# Nanobody design against an Arthrobacter Hpt domain-containing protein

The target is an Hpt domain-containing protein from Arthrobacter.

Target sequence: MQQPILDRAAFSRLVTNLGSFERAASAVSDFTFRLDERILLIEHTVDGSDDHAWRSAVQGLRTAAATAGAGRIAATAAMLLEPGARDAHTARGLIDQLRSDGRVFTLAHSALREELAFASELTSRRRP

Starting nanobody, numbered sequentially along the chain: EVQLVESGGGLVQAGGSLRLSCVASGITLNDLPSAWYRQPPGNERDWVATISGKGTKYADSVKGRFTVSRDNAKNTLYLQMNSLEPEDTATYYCWDYLLGIWGQGTLVTVSS

The two are predicted to dock like this:
Amino acid sequence: MQQPILDRAAFSRLVTNLGSFERAASAVSDFTFRLDERILLIEHTVDGSDDHAWRSAVQGLRTAAATAGAGRIAATAAMLLEPGARDAHTARGLIDQLRSDGRVFTLAHSALREELAFASELTSRRRP
Amino acid sequence: EVQLVESGGGLVQAGGSLRLSCVASGITLNDLPSAWYRQPPGNERDWVATISGKGTKYADSVKGRFTVSRDNAKNTLYLQMNSLEPEDTATYYCWDYLLGIWGQGTLVTVSS
């Protein structure tokens, strides 16, 4: 039931929508580059008095993650929007998960990029 | 929701020909790599052919007899198999490297 770290169907749709793998990969790189900034904004707003700022930060992450194919990150962001999730203990656990999944997602995307480059040498029997 | 469906398999005499199709649904095929594999009865899945925007490649055992192609407008990957031999008997699968999924397979039986 857990969402995949890298949602390949979502990434495939991004490739189609942007017209090339290179453009989609660039969009993913932009997402991963700004991910820490988004997480810090969520942390900053969790203890604040501005609920709109909190919800806007989390929704921004959720949308960007879904578009980039970061399915698990998008699902965790959705959990942060649930009632009661803004509780500091609960939110801290989910924010820690976002950081961990961010690193895993970045590695998973790099691995997919390498796999596709290898397959473009036009043999699928190549050993690891 | 997202799936690959192979068809075109069947029983054929040695020396005959078949064309296999693999239709993608729920997603649009592109120029990234896709491949055909086959699994002979009681054996491992073996690579047959790969197509990408950079061209095509074939296993030595099928080179010159099989042709892989793709029609992106029909969202379909093809395998044209000519001069079939009994050792080509297998379940044939398509594989998409970006999606990381297999089709259900289509059985090809080549009789003497």
């Amino acid at each position: 039931m857990q969402q995949p770290i890298l949602d390949r169907a979502a990434f495939s749709r991004l490739v189609t929508n942007l017209g090339s793998f290179e453009r989609a990969a660039s969009a993913v790189s932009d997402f991963t580059f700004r991910l820490d900034e988004r997480i810090l904004l969520i942390e900053h707003t969790v203890d604040g008095s501005d609920d709109h700022a909190w919800r806007s930060a989390v929704q921004g992450l959720r949308t960007a993650a879904a578009t980039a194919g970061a399915g698990r990150i998008a699902a965790t962001a959705a959990m942060l929007l649930e009632p009661g999730a803004r509780d500091a203990h609960t939110a801290r656990g989910l924010i820690d998960q976002l950081r961990s999944d961010g690193r895993v997602f970045t590695l998973a995307h790099s691995a997919l990029r390498e796999e596709l480059a290898f397959a473009s040498e036009l043999t699928s029997r190549r050993r690891p | 929701e997202v799936q690959l469906v192979e068809s075109g398999g069947g029983l054929v005499q040695a020396g005959g020909s078949l064309r296999l199709s693999c239709v993608a649904s729920g997603i649009t095929l592109n120029d990234l790599p896709s491949a055909w594999y086959r699994q002979p009865p009681g054996n491992e899945r073996d690579w047959v052919a790969t197509i990408s925007g950079k061209g095509t490649k074939y296993a030595d055992s099928v080179k010159g007899r099989f042709t892989v192609s793709r029609d992106n407008a029909k969202n379909t990957l093809y395998l044209q198999m000519n001069s079939l031999e009994p050792e080509d008997t297998a379940t044939y699968y398509c594989w998409d490297y970006l999606l990381g999924i297999w089709g259900q397979g289509t059985l090809v039986t080549v009789s003497s």

All structures and effects on binding described here come from computation, not experiment.

## CDR3 and the loops around it

The first candidate, I51V/L99E, is predicted to bind worse than the starting design. The binder's I51, in CDR2, has no consistent contact, while L99, in CDR3, grazes the target's R8, A9 and S12. The mutant cannot be placed reliably on the target. Glutamate may be too polar for this helical surface, but the two mutations cannot be judged separately.

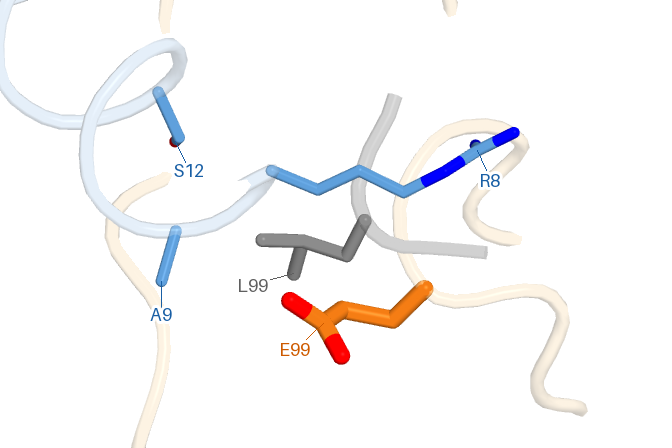
L99E beside target R8, A9 and S12, with the old side chain gray, the new one orange and the target's residues blue. Each close-up shows one of several predicted models, with close polar atoms joined by dashes; the description keeps to bonds found in a majority of the models.

With Y97Q/L99R, predicted binding is greatly reduced. In CDR3, Y97 lies against the target's A119 and hydrogen-bonds to R8 through its backbone. Glutamine gives up the aromatic ring, and arginine at 99 could repel the target's R8. Either might matter, though no dependable pose emerges to show it.

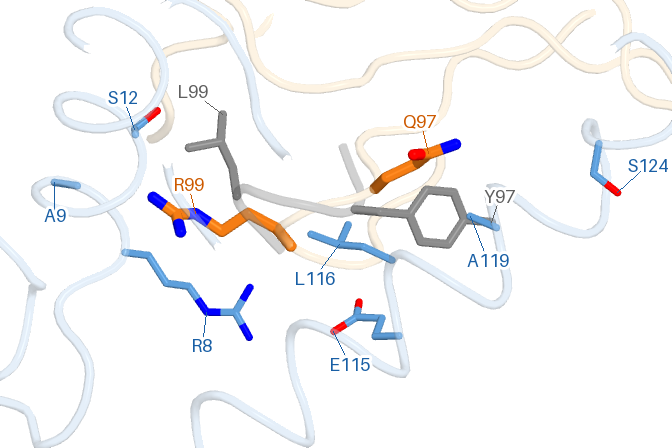
Y97Q/L99R near target R8, A9, S12, E115, L116 and A119.

G55S/L98G is far less likely to bind, by the model. G55 in CDR2 only brushes the target's L122, whereas L98 in CDR3 nestles against F11, S12, L112 and L116 and makes a backbone hydrogen bond to R8. The mutant's placement is uncertain. Emptying this largely hydrophobic site is the likelier cause, although L98G is not tested alone.

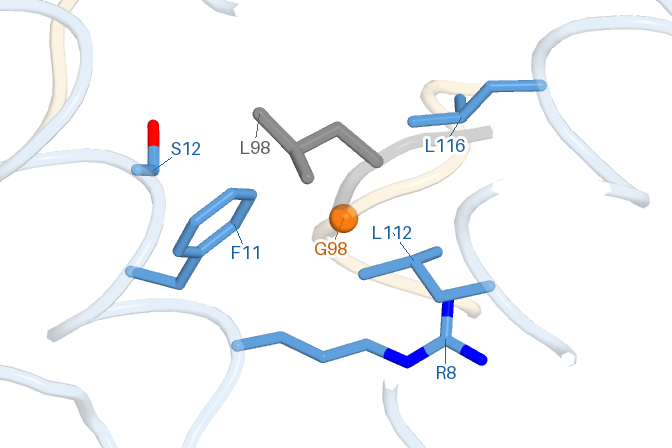
L98G, laid onto the earlier pose, with target R8, F11, S12, L112 and L116.

K57N makes the modelled interaction much weaker. This CDR2 lysine rests on the target's L122, and with asparagine the model finds no convincing arrangement. The result suggests that the position needs lysine's reach, its charge or both.

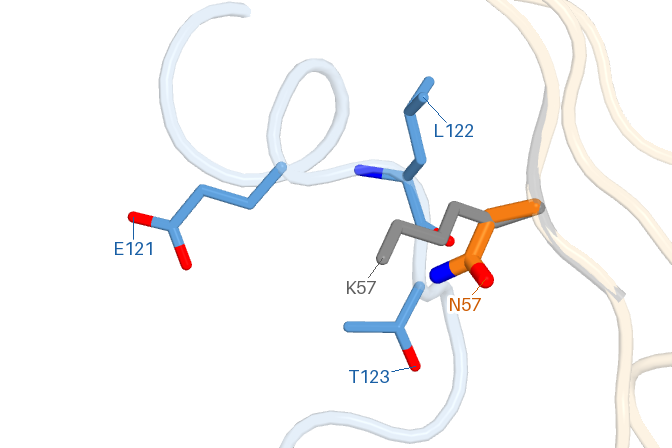
K57N, laid onto the earlier pose, near target E121, L122 and T123.

The CDR1 pair T28S/P33V is predicted to bind worse. T28 lightly touches the target's S12 and T16, and P33 sits against L116 and A119. Valine keeps a nonpolar surface but lacks the ring that restrains the backbone, which may matter here. With two mutations and no trustworthy pose, the cause stays open. The starting design remains the current lead.

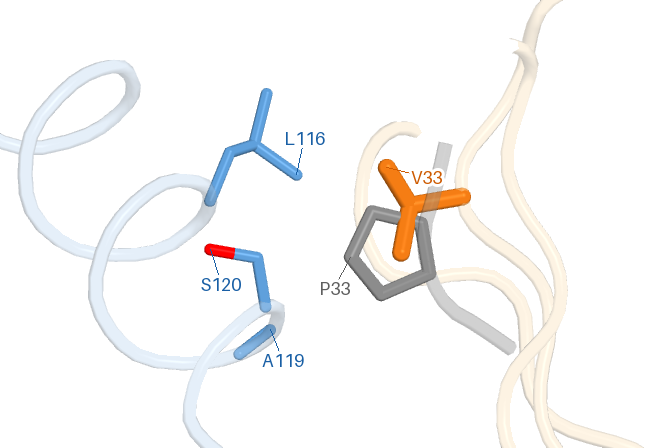
P33V beside target L116, A119 and S120.

## Along CDR2, CDR3 and CDR1

G53S improves predicted binding and becomes the current lead. Neither glycine nor serine at this CDR2 position keeps a contact with the target, but the binder's L32 now packs against the target's V15. Serine may act indirectly by limiting the loop's flexibility; its own contacts do not explain the gain.

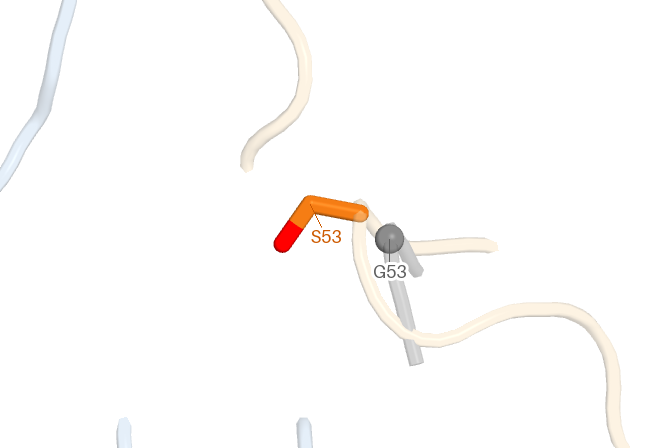
G53S, with no target residue close enough to be drawn.

On this new lead, L99G is predicted to bind much worse. Leucine only skims the target's R8, A9 and S12, yet removing its side chain leaves no reliable pose. It may support the shape of CDR3 as well as cover the helix, so a light contact need not be dispensable.

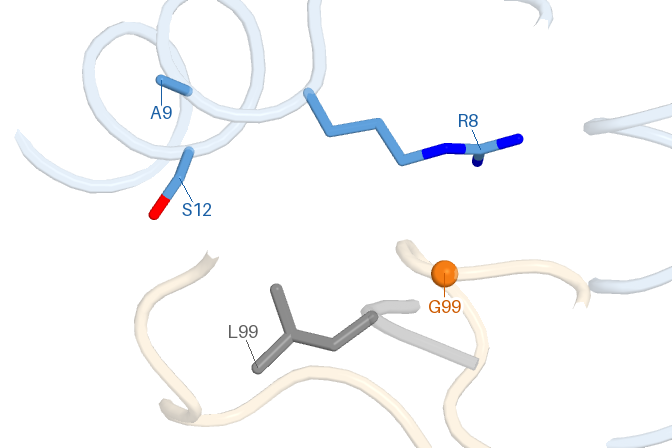
L99G beside target R8, A9 and S12.

The modelled interaction gets much weaker with K54T/Y97G. In the current lead, K54 of CDR2 lies against the target's S120 and forms a salt bridge with E121, while Y97 meets R8 and A119. The candidate gives up both a positive charge and an aromatic ring, and its position is unresolved. Either loss could be responsible.

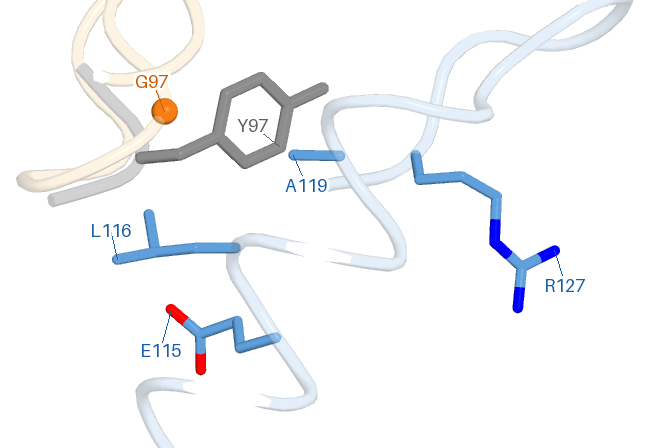
Y97G near target E115, L116, A119 and R127.

P33D/T50Y is also much less likely to bind, by the model. P33 now rests on the target's A119 and S120, and T50 of CDR2 on T123. Aspartate would bring a negative charge to a close-packed spot, and tyrosine could crowd it. Without a credible pose, both remain conjectures.

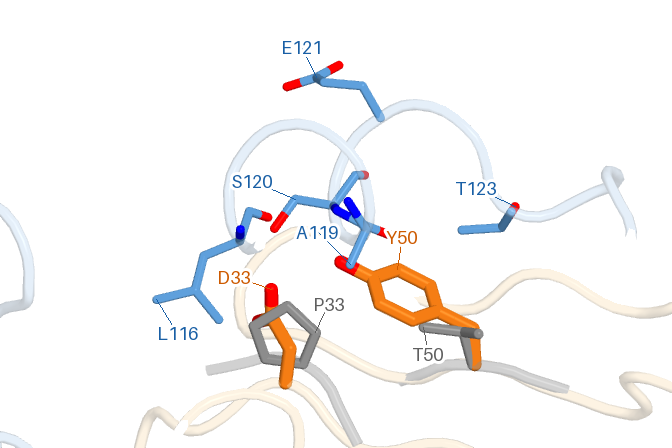
P33D/T50Y, laid onto the earlier pose, near target L116, A119, S120, E121 and T123.

L99I reduces predicted binding. Isoleucine matches leucine in size and hydrophobicity but branches closer to the backbone, and the mutant cannot be placed with confidence. Shape therefore seems to matter beside the target's R8, A9 and S12.

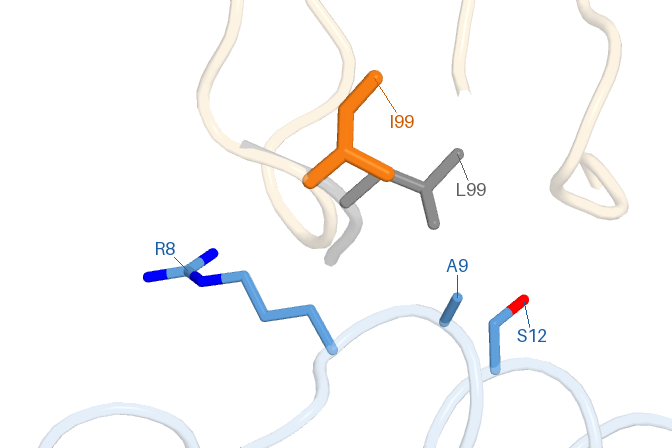
L99I beside target R8, A9 and S12.

For N30G, predicted binding falls sharply. This CDR1 asparagine hydrogen-bonds to the target's S12 and lies against V15. Glycine has no side chain to do either and may loosen the loop, which could explain why no clear pose is found. The G53S design stays the current lead.

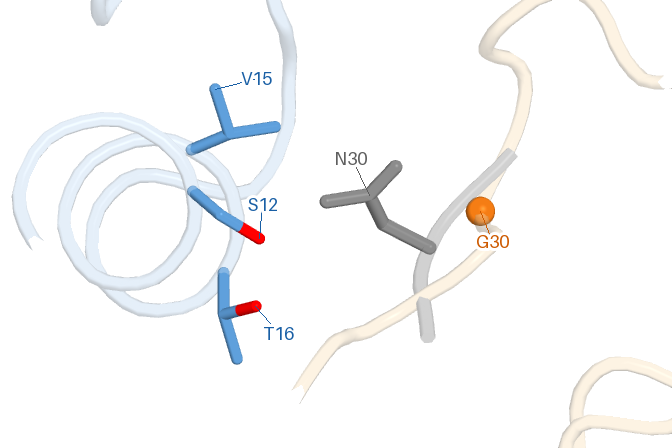
N30G near target S12, V15 and T16.

## The helical face of the target

I27L/G100R is predicted to bind better and is carried forward. In CDR1, I27 packs against the target's A9, S12 and R13, whereas L27 only grazes S12 and T16. In CDR3, G100 hardly reaches the target's R8, but R100 lies against it, despite their like charges, and forms a salt bridge with E115.

The binder's L99 also settles against R8, while N30 loses its contacts with S12 and V15, and L32 leaves V15. The new salt bridge plausibly outweighs these losses, although neither mutation is tested alone.

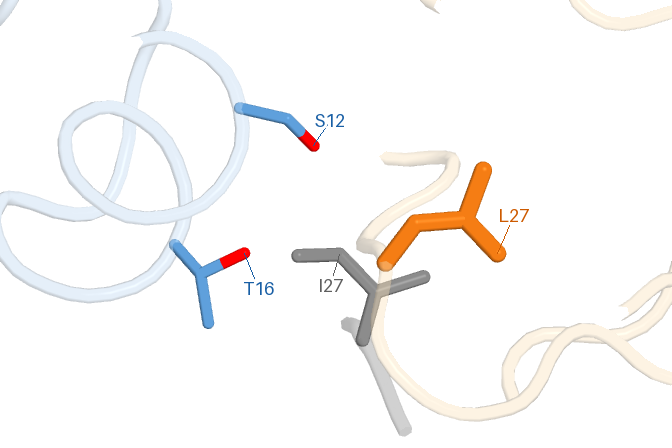
I27L near target S12 and T16, with the old binder laid onto the new pose.

## CDR2 and the target loop around S120

With T50Q, predicted binding is essentially unchanged, so the current lead keeps threonine. T50 makes only slight contact with the target's A119, and the longer glutamine hydrogen-bonds to that residue's backbone. The bond may merely repay the cost of taking a polar group out of water.

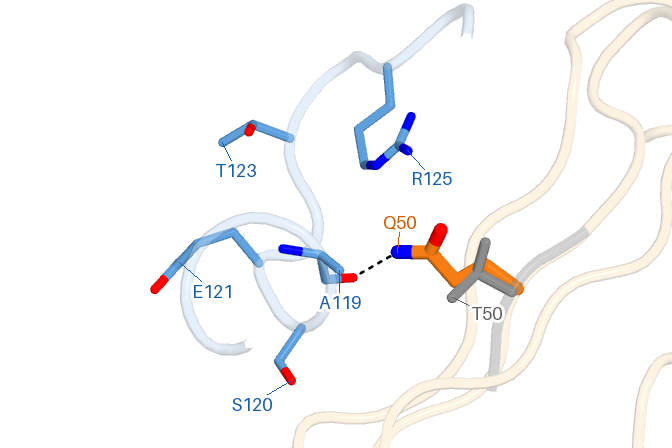
T50Q near target A119, S120, E121 and T123.

Y58R leaves the modelled interaction about as strong as before and is not kept. Neither side chain at this CDR2 position holds a contact with the target. The pose shifts, bringing the binder's S52 against T123 and its K54 against S120 and E121, but the extra packing yields no evident benefit.

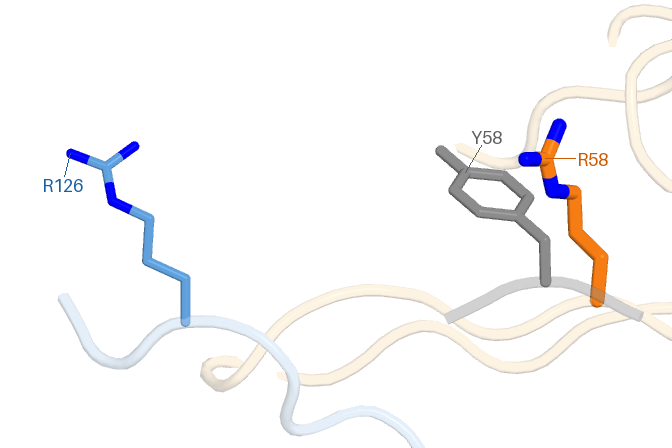
Y58R near target R126.

S52R/T56D is more likely to bind, by the model, and becomes the current lead. S52 lies against the target's S120, whereas R52 hydrogen-bonds to the backbone of F118 at the end of a helix. Exposed carbonyls at such helix ends often suit arginine. Position 56 has no lasting contact before or after.

The pose shifts here too: the binder's T28 gains a backbone hydrogen bond to T16, framework W47 meets E121, and L99 stops packing against R8. The contacts point to R52, but D56 may contribute indirectly.

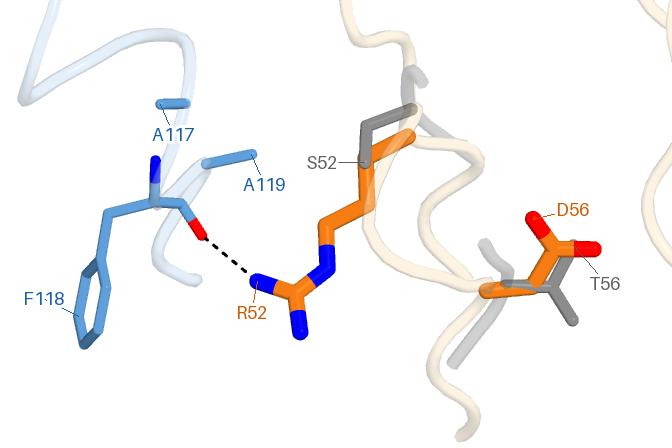
S52R/T56D near target A117, F118 and A119, with the old binder laid onto the new pose.

T50Q/K57S is predicted to bind far worse. Q50 packs against the target's S120 and hydrogen-bonds to its backbone, but K57's salt bridge with E121 disappears, and S57 only brushes S120. The binder's W47 leaves E121, and R52 switches its hydrogen bond from F118 to A117.

Since T50Q was neutral in the previous lead and K57N was very unfavorable at the start, losing lysine is the probable cause. This candidate is set aside.

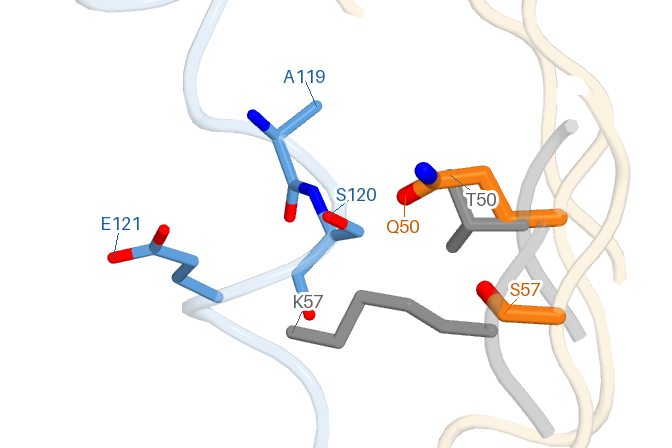
T50Q/K57S near target A119, S120 and E121.

## Contacts with the two target helices

G26L/L99F weakens the modelled interaction and is not retained. G26 in CDR1 lightly touches the target's T16, while L26 has no regular contact. F99 adds R8 to the A9 and S12 contacts of leucine, the binder's L98 also packs against R8, and L32 regains V15.

However, the binder's Y97 loses its hydrogen bond to R8, N30 loses one to the backbone of G19, and T28 moves its backbone bond from T16 to S12. The added bulk may displace the loops, though either mutation could do so.

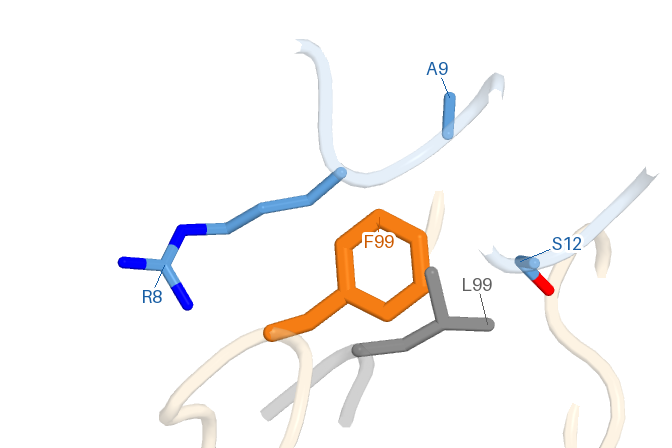
L99F beside target R8, A9 and S12.

R52L is predicted to bind worse than the current lead. Leucine's side chain cannot hydrogen-bond to the backbone of the target's F118, and it merely skims L116, A119 and S120. The binder's W47 moves from E121 to T123, and T50 and K57 pack against S120, evidently without compensating. This single mutation supports a role for arginine's long, hydrogen-bonding side chain.

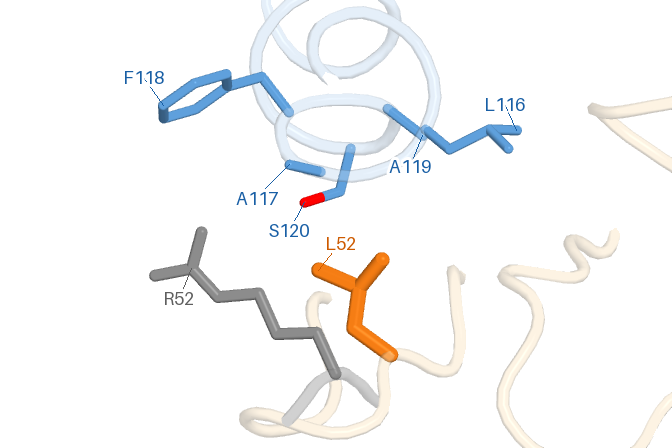
R52L near target L116, A117, F118, A119 and S120.

## The whole interface

The best design is I27L/S52R/G53S/T56D/G100R. It is predicted to bind far better than the starting nanobody, although its modelled interface is only moderately confident.

Final sequence: EVQLVESGGGLVQAGGSLRLSCVASGLTLNDLPSAWYRQPPGNERDWVATIRSKGDKYADSVKGRFTVSRDNAKNTLYLQMNSLEPEDTATYYCWDYLLRIWGQGTLVTVSS

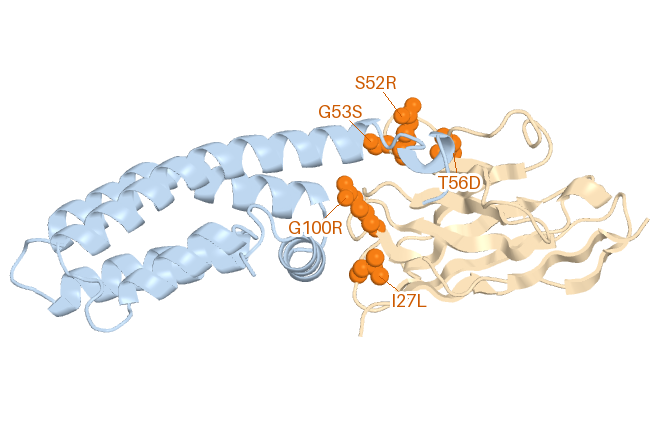
The final complex, with the target pale blue, the binder pale orange and the side chains that differ from the start as orange spheres.

The predictions favor a nonpolar center in CDR3. The binder's L98 fills the patch formed by the target's F11, L112 and L116, Y97 lies against A119, and both backbones hydrogen-bond to R8. Position 99, beside the target's A9 and S12, does best with leucine: every candidate that replaces it fares worse, even the one with isoleucine alone.

Around this center, the model favors long, positively charged binder side chains: R100 for the target's E115, K57 for E121 and R52 for the backbone of F118. Serine is preferred to glycine at binder position 53, apparently for indirect reasons.

In CDR1, the favored design keeps L32 against the target's F21 and P33 against L116 and A119. The binder's T28, N30 and D31 add hydrogen bonds along the target stretch from T16 to E22.

The predictions argue against glycine at binder positions 30 and 99, a short neutral residue at 57 and leucine at 52. Replacing P33, Y97 or L98 also looks unfavorable, although that evidence comes only from paired mutations. An added contact does not by itself improve predicted binding, especially when established ones are lost.